# Design review of a nanobody against a GNAT N-acetyltransferase

The target was a GNAT superfamily N-acetyltransferase from Hymenobacteraceae.

Target sequence: MNYKLNPDYNTIDWKKMDDIFAKVGWSVRQPEDIRASFEKSSYSVFIYDEAGEVVAFGRTVDDGKYYAQLADIVVDPDYQGEGVGSFIVETLVDQLQGYHFITLTAAPGKSDFYEAIGWKKQTSAYIWPLTDKQKRQHTEEN

Starting nanobody, numbered sequentially along the chain: QVQLVESGGGLVQAGGSLRLSCAASGSISGFDFTGWYRQAPGKQRELVAAIITETIIIYADSVKGRFTLSRDNAKNTVYLQMNSLKPEDTAVYYCNVYRKRSYWGQGTQVTVSS

Folding the sequences together gives this model.
Amino acid sequence: MNYKLNPDYNTIDWKKMDDIFAKVGWSVRQPEDIRASFEKSSYSVFIYDEAGEVVAFGRTVDDGKYYAQLADIVVDPDYQGEGVGSFIVETLVDQLQGYHFITLTAAPGKSDFYEAIGWKKQTSAYIWPLTDKQKRQHTEEN
Amino acid sequence: QVQLVESGGGLVQAGGSLRLSCAASGSISGFDFTGWYRQAPGKQRELVAAIITETIIIYADSVKGRFTLSRDNAKNTVYLQMNSLKPEDTAVYYCNVYRKRSYWGQGTQVTVSS
């Protein structure tokens, strides 16, 4: 398999990206809106299988200078292979050398994954919950 | 601590081949990531190839089909076979292993003349 960092977005199959987001149960998105969000990132990584199909991806949400969050770290659940998610995360972090603050919000049930690759829980993080689902999944309210 | 020593760099004409070696001072089995980075002057360091979790090999798109990464766990050595070299491959190549933190070699220069 191979990867591209910051590819020409005209070469990306954004419908395939939408299909992968749907498989992992994330919100309905339009391909053009997915592209627009990636165009705002300083860094993105795309992983391709041997047939040349995108099977995983990730991006930064960042100011180009000081603060970055890792976002949209997704591996196609139909793809079999460990370690692709950690590769994406480590590749993005390597690009963010020189930033002052790098964070992420782990999907429910993924804390062990991030802790295993060296991330620490942040004690000072807050979320403005936009939905009841976000409140249930990402806050300490029982 | 793991120490890494690269060798096999040098000057080669375009279309030529080189084989880089990275000898580790200890076992390299069990690392999450083992591979090679490169950095050209004035550019950001980029990953060339990596073995992930012992079984998956990932290549940068620019080297796919030309470079082959391998590992000999008995010798604690990682190899990068570089074929069909291009001037764009000119860089310092660094061996890297990762488990909770990165360990880096000193680098070996590869220069590809046209």

All structures and binding effects described here were computed, and none was measured experimentally.

## Mutant 1

The binder received p.Ile52Lys, p.Ile56Arg and p.Ile58Met in CDR2, and p.Tyr98Leu in CDR3. The isoleucines had covered target residues including Met1, Tyr3 and Phe87, while Tyr98 had hydrogen-bonded to the target's Ile117 backbone.

For these changes, the model expected binding to fall, so the starting design remained the parent sequence. No reliable binding pose emerged. Placing two charges against largely nonpolar surface may have been costly.

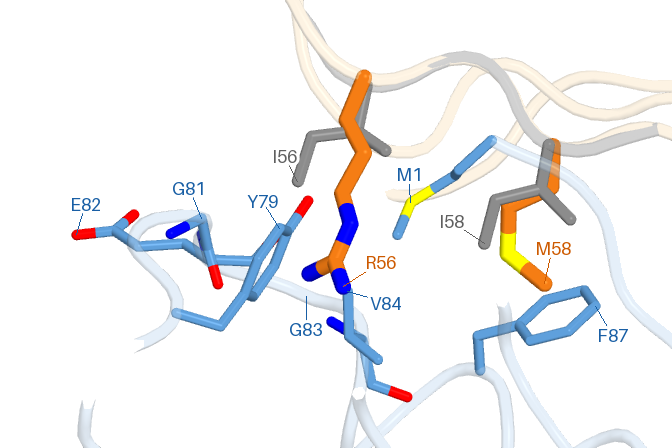
Changes p.Ile58Met and p.Ile56Arg laid onto the earlier pose, with old side chains gray, new ones orange and target residues, including Met1, Glu82 and Phe87, blue. Only one of the repeated predictions is pictured each time, with dashes for its possible hydrogen bonds; the text goes by what most predictions agree on, which may be fewer bonds.

## Mutant 2

The changes were p.Ile58Leu and p.Tyr59Ile. Binder Ile58 had rested against target Met1, Asn2, Tyr3 and Phe87, and Tyr59 had paired its backbone with that of target Met1 and Tyr3.

When both were introduced, predicted binding weakened, and the parent sequence was kept. The mutant could not be placed with confidence, leaving no contacts to explain the loss.

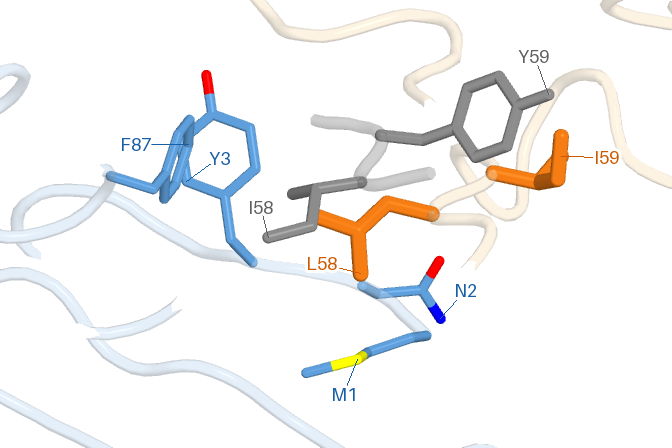
Changes p.Ile58Leu and p.Tyr59Ile beside target Met1, Asn2, Tyr3 and Phe87.

## Mutant 3

This mutant combined p.Ile52Leu, p.Ile57Thr, p.Tyr59Ile and p.Tyr98Lys. Binder Ile52 had touched target Gly83 and Phe87, and Ile57 had grazed target Met1. Both tyrosines had hydrogen-bonded to the target's backbone.

Judged against the parent sequence, its modelled hold was firmer, and all four changes were carried forward. Lys98 formed a salt bridge with target Glu90, and Thr57 bonded backbone to backbone with target Met1. Ile59 kept the backbone pairing and added contact with target Asn2. Leu52 met target Val84, while binder Phe33 left target Phe87. The charge pair and longer strand pairing probably helped, although neither was tested alone.

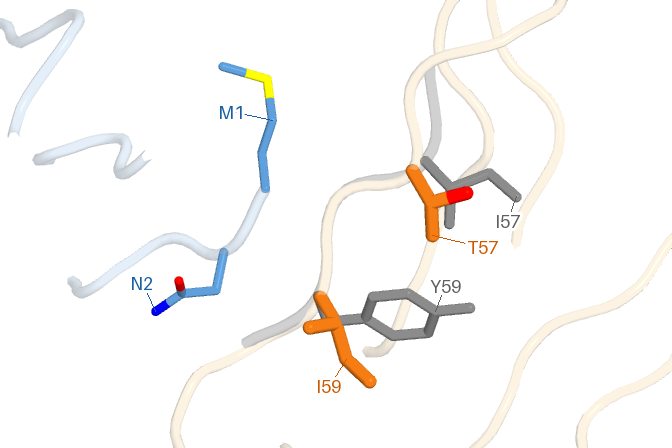
Changes p.Tyr59Ile and p.Ile57Thr beside target Met1 and Asn2.

## Mutant 4

Next came p.Leu52Asp and p.Ile59Val. Binder Leu52 had leaned on target Val84, and Ile59 had run alongside the target's N-terminal strand.

With these in place, the binder was predicted to bind far worse, and neither was retained. No dependable pose was found. Aspartate was the likelier culprit, since a carboxylate pressed against valine would lose water without gaining a partner.

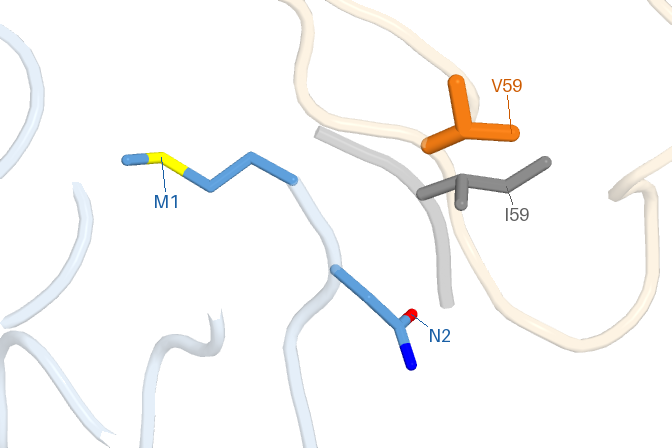
Change p.Ile59Val beside target Met1 and Asn2.

## Mutant 5

Here p.Thr55Ser accompanied the reversion p.Lys98Tyr. Binder Thr55 had only brushed target Glu82, whereas Lys98 had paired with target Glu90.

Recognition of the target was expected to deteriorate, and the parent sequence stood. Ser55 remained peripheral. Tyr98 lay against target Glu90 and recovered its bond to target Ile117. Binder Phe33 and Ser102 also reached that glutamate, but Ile58 lost target Ile47, and Asp61 lost its backbone bond to target Tyr3. Neutral contacts apparently did not repay the missing salt bridge and loosened strand.

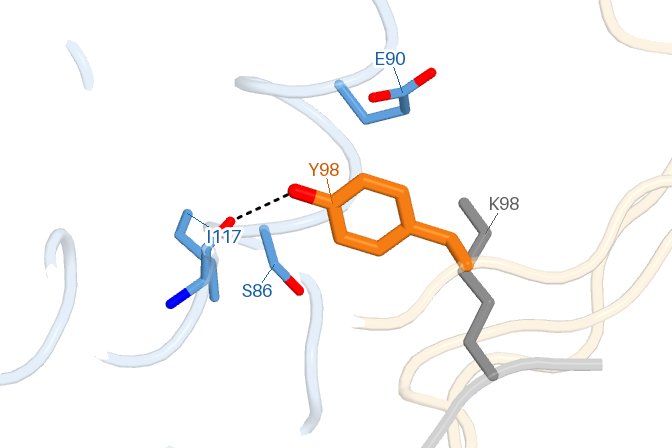
Change p.Lys98Tyr beside target Ser86, Glu90 and Ile117.

## Mutant 6

CDR2 received p.Leu52His, p.Thr53Tyr, p.Thr55Tyr and p.Ile59Arg. Binder Thr53 had hydrogen-bonded to target Glu82, with Thr55 nearby, while Leu52 had contacted target Val84 and Ile59 the target's first strand.

This mutant greatly underperformed the parent sequence in predicted binding and was dropped. Its position on the target was uncertain. Three new rings may have crowded the target's Glu82 loop.

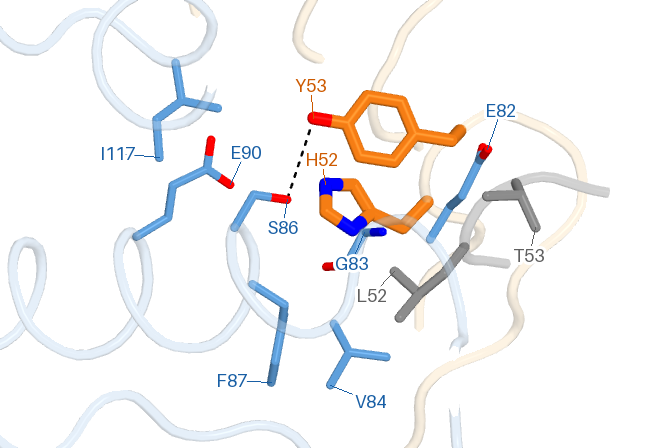
Changes p.Leu52His and p.Thr53Tyr near target Glu82, Val84, Phe87 and Glu90.

## Mutant 7

The changes p.Leu52Arg and p.Thr57Val replaced the leucine facing target Val84 and the threonine whose backbone bonded to target Met1.

For this pair, the model expected binding to fall steeply, and neither change was kept. No convincing pose resulted. Valine can in principle make the same backbone bond, so suspicion fell mainly on the long, charged arginine at a nonpolar site.

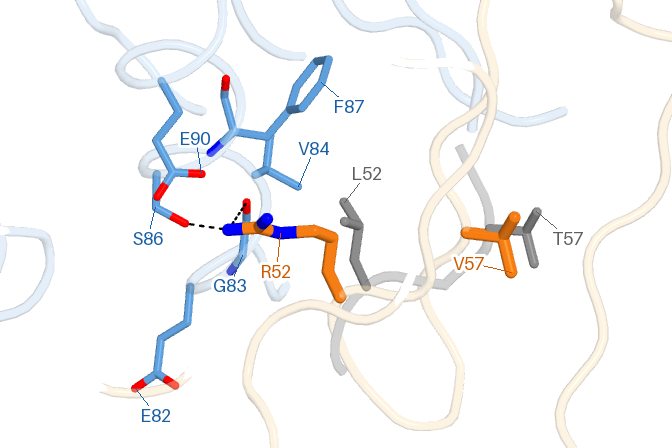
Changes p.Leu52Arg and p.Thr57Val with target Glu82, Gly83, Val84 and Phe87.

## Mutant 8

This mutant carried p.Thr53Ser, p.Ile58Val, p.Ile59Tyr and p.Lys98Leu. Binder Thr53 and Lys98 had engaged target Glu82 and Glu90, respectively. Ile58 had touched target Asn2, Tyr3, Ile47 and Phe87, beside the strand-pairing Ile59.

When these entered the parent sequence, computed binding weakened, so they were discarded. Ser53 kept its hydrogen bond, but Leu98 scarcely reached target Glu90. Val58 gained target Met1 and lost Ile47, while Tyr59 kept its backbone bonds but lost target Asn2. The missing charge and shorter reach at 58 were both plausible causes.

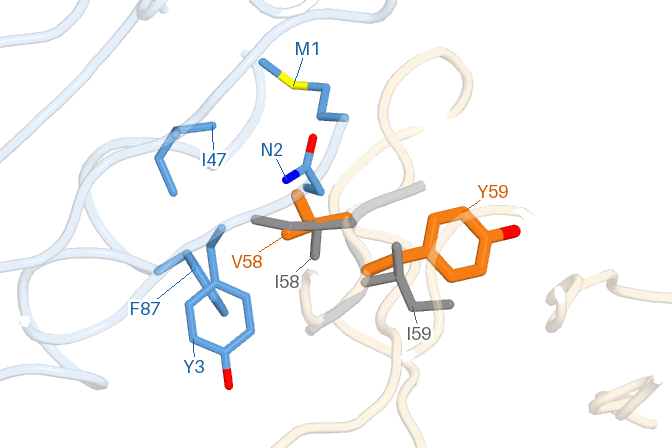
Changes p.Ile58Val and p.Ile59Tyr beside target Met1, Asn2, Tyr3, Ile47 and Phe87.

## Mutant 9

The binder received p.Thr55Arg and p.Ile58Leu. Its Thr55 had skimmed target Glu82, and Ile58 had occupied the patch around target Tyr3, Ile47 and Phe87.

Against the parent sequence, the predicted hold was firmer, and both changes were adopted. Arg55 formed a salt bridge with target Glu82, and Leu58 added target Met1 to the existing contacts. Either could have contributed. Leu58 and Ile59 had also appeared together in mutant 2, so their value seemed to depend on the surrounding sequence.

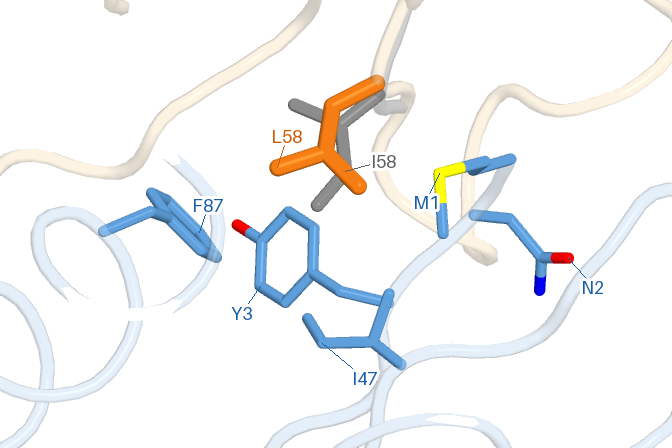
Change p.Ile58Leu beside target Met1, Asn2, Tyr3, Ile47 and Phe87.

## Mutant 10

The changes were p.Leu58Tyr and p.Ile59Val. Binder Leu58 had spanned the target's first strand, Ile47 and Phe87, while Ile59 had paired with that strand.

With both in place, modelled binding was far worse, and the parent sequence stayed. The binder shifted: Tyr58 touched only target Asn2 and Tyr3, and Val59 had no lasting contact. Binder Asp32 reached the target's Glu82 loop, but Thr53 lost that glutamate and Leu47 lost its bond to target Tyr3. The tyrosine ring probably fitted poorly and displaced the strand.

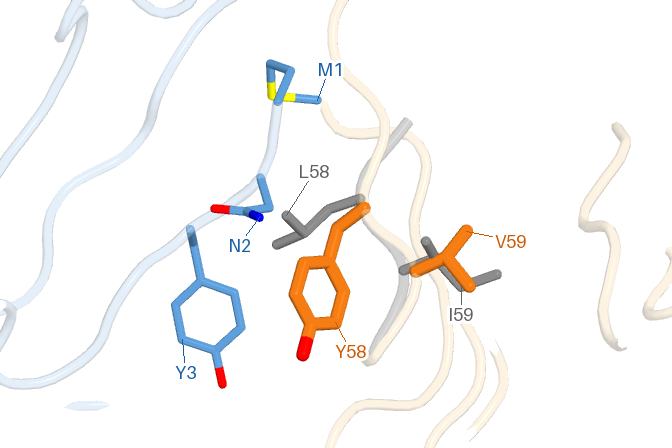
Changes p.Leu58Tyr and p.Ile59Val beside target Met1, Asn2 and Tyr3, with the old binder laid onto the new pose.

## Mutant 11

Here p.Leu52Tyr and p.Leu58Lys replaced the leucines facing target Val84 and the target's Tyr3, Ile47 and Phe87 patch.

Predicted recognition deteriorated sharply, and the mutant was set aside. The model settled on no trustworthy pose. Burying lysine among hydrophobic side chains, adding bulk at 52, or both could have been responsible.

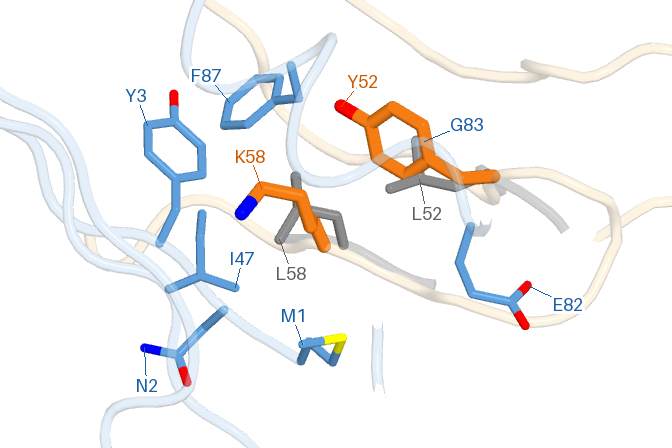
Changes p.Leu58Lys and p.Leu52Tyr laid onto the earlier pose, near target Tyr3, Ile47, Gly83 and Phe87.

## Mutant 12

This mutant combined p.Leu52Ile, p.Ile56Met, p.Leu58Met and p.Ile59Val. On the target, the old residues had respectively contacted Val84, Met1 and Glu82, the Ile47 patch, and the first strand.

It roughly matched the parent sequence in predicted binding and did not replace it. Met58 and Val59 preserved their predecessors' contacts. Ile52 moved to target Phe87 and Met56 touched target Met1 and Val84, while binder Thr53 and Arg55 lost their bonds to target Glu82. The intact strand and patch may explain the tolerance. Valine at 59 therefore seemed unlikely to explain mutants 4 and 10 by itself.

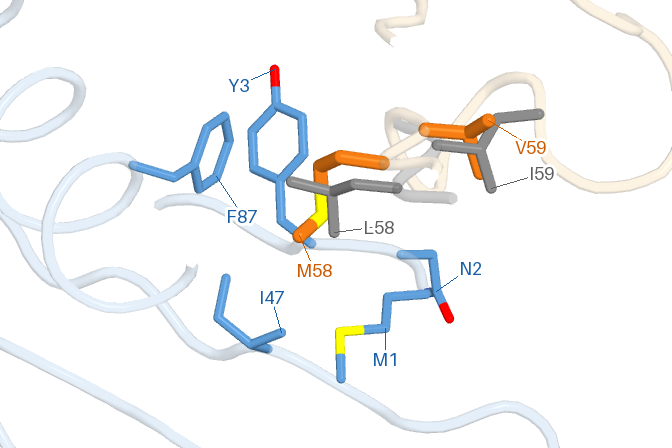
Changes p.Leu58Met and p.Ile59Val beside target Met1, Asn2, Tyr3, Ile47 and Phe87.

## Mutant 13

The changes were p.Thr53Ser and p.Leu58Met. Binder Thr53 had hydrogen-bonded to target Glu82, and Leu58 had contacted target Met1, Asn2, Tyr3, Ile47 and Phe87.

For this pair, the model expected binding to rise, and the mutant became the parent sequence. Both new residues kept the same partners, and framework Arg45 regained a salt bridge with target Asp94 seen in the starting design. Flexible methionine and smaller serine may have let the binder seat better, but their own contacts did not explain the gain.

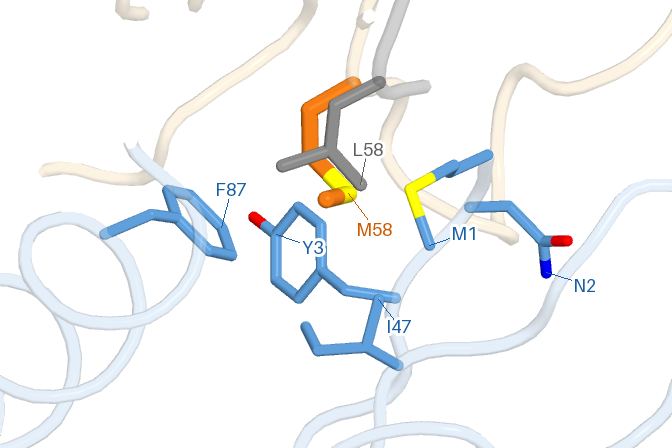
Change p.Leu58Met beside target Met1, Asn2, Tyr3, Ile47 and Phe87.

## Mutant 14

The binder received p.Gly30Ser in CDR1, along with p.Met58Val, p.Lys98Trp and p.Ser102Gln. Its Gly30 and Ser102 had lacked stable contacts, Met58 had filled the hydrophobic patch, and Lys98 had paired with target Glu90.

Once these were introduced, predicted binding weakened greatly, and none was kept. Val58 touched only target Phe87, and binder Asp61 and Lys64 lost bonds to the target's first strand. Trp98 hydrogen-bonded to target Glu90 and touched Val93, Gln102 bonded to target Asp94, and Ser30 stayed uninvolved. Binder Asp32 came close to the like-charged target Glu90. The weakened strand and poorer charge matching probably outweighed the added contacts.

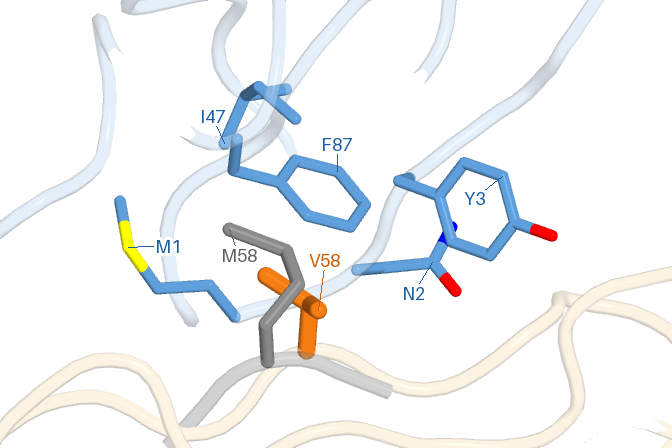
Change p.Met58Val with target Met1, Asn2, Tyr3, Ile47 and Phe87.

## Mutant 15

Here p.Met58Val was paired with p.Ile59Tyr. The old residues had together covered the target's first strand, with Met58 also reaching target Ile47 and Phe87.

Compared with the parent sequence, the computed hold was looser, so both changes were dropped. Val58 lost target Met1 and Ile47, Tyr59 lost target Asn2, and binder Arg55 lay closer to target Glu82 while Arg45 lost its salt bridge. As in mutant 8, valine seemed too short, although tyrosine's share could not be separated.

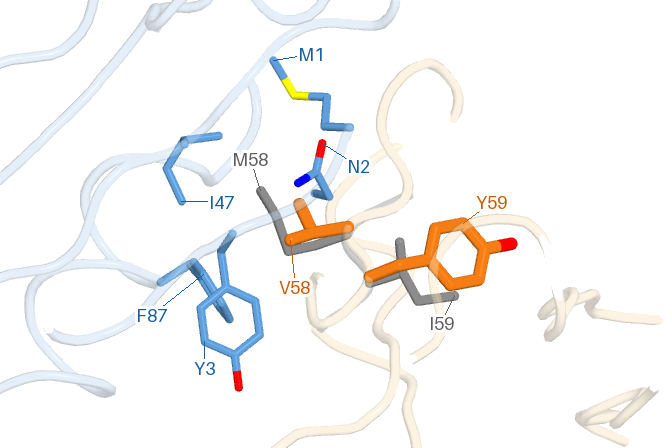
Changes p.Met58Val and p.Ile59Tyr beside target Met1, Asn2, Tyr3, Ile47 and Phe87.

## Mutant 16

This mutant carried p.Ser53Lys, p.Arg55Lys, p.Met58Phe and p.Ile59Val. Binder Ser53 had hydrogen-bonded to target Glu82, which Arg55 by then only grazed. Met58 and Ile59 had held the target's hydrophobic patch and first strand.

With these in place, the binder was predicted to bind far worse, and the parent sequence was retained. Its pose was unresolved. A rigid ring at 58 may have fitted badly, as suspected in mutant 10, and lysine may have been too long for position 53.

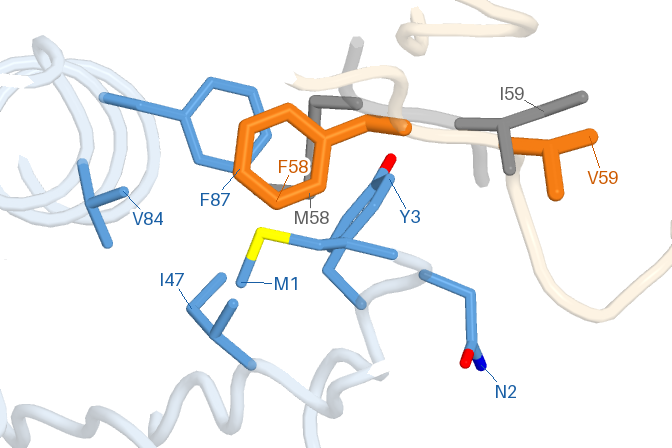
Changes p.Met58Phe and p.Ile59Val near target Met1, Tyr3, Ile47 and Phe87.

## The resulting design

Mutant 13 was the best overall, with a confidently modelled interface and far better predicted binding than the start. It carried p.Ile52Leu, p.Thr53Ser, p.Thr55Arg, p.Ile57Thr, p.Ile58Met, p.Tyr59Ile and p.Tyr98Lys.

Final sequence: QVQLVESGGGLVQAGGSLRLSCAASGSISGFDFTGWYRQAPGKQRELVAAILSERITMIADSVKGRFTLSRDNAKNTVYLQMNSLKPEDTAVYYCNVKRKRSYWGQGTQVTVSS

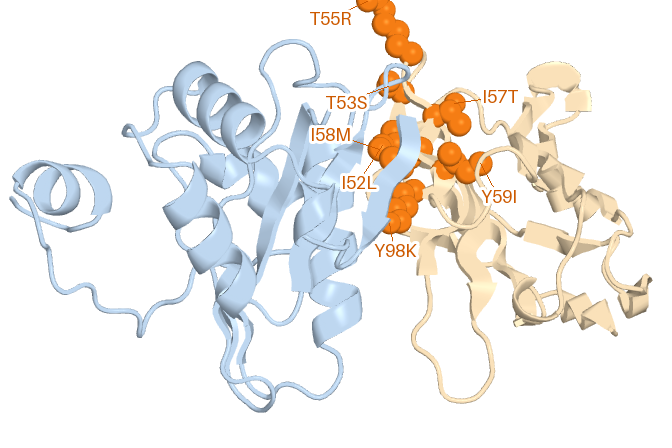
The final complex, with the target pale blue, the binder pale orange and side chains differing from the start as orange spheres.

## What the predictions favored

Changes always came in groups, so these preferences are inferences. The predictions favored backbone pairing of binder positions 57, 59 and 61 with target Met1 and Tyr3, supported by framework Leu47, Ala60 and Lys64. Strand-friendly, beta-branched residues suited this stretch: threonine at 57 and isoleucine at 59, where valine could be tolerated.

Binder position 58 called for a nonaromatic hydrophobic side chain long enough to reach target Ile47 as well as Tyr3 and Phe87. The best design used methionine, and leucine and isoleucine also fitted. Position 52 favored leucine or isoleucine against the target helix bearing Val84 and Phe87.

Around this core, the target's acidic residues favored polar partners: serine or threonine at binder position 53 for Glu82, lysine at 98 for Glu90, and framework Arg45 for Asp94. The salt bridge from binder Arg55 was less dependable.

The predictions argued against charged or aromatic residues at 52, bulky residues at 53, valine, lysine or rings at 58, and removal of the positive charge at 98.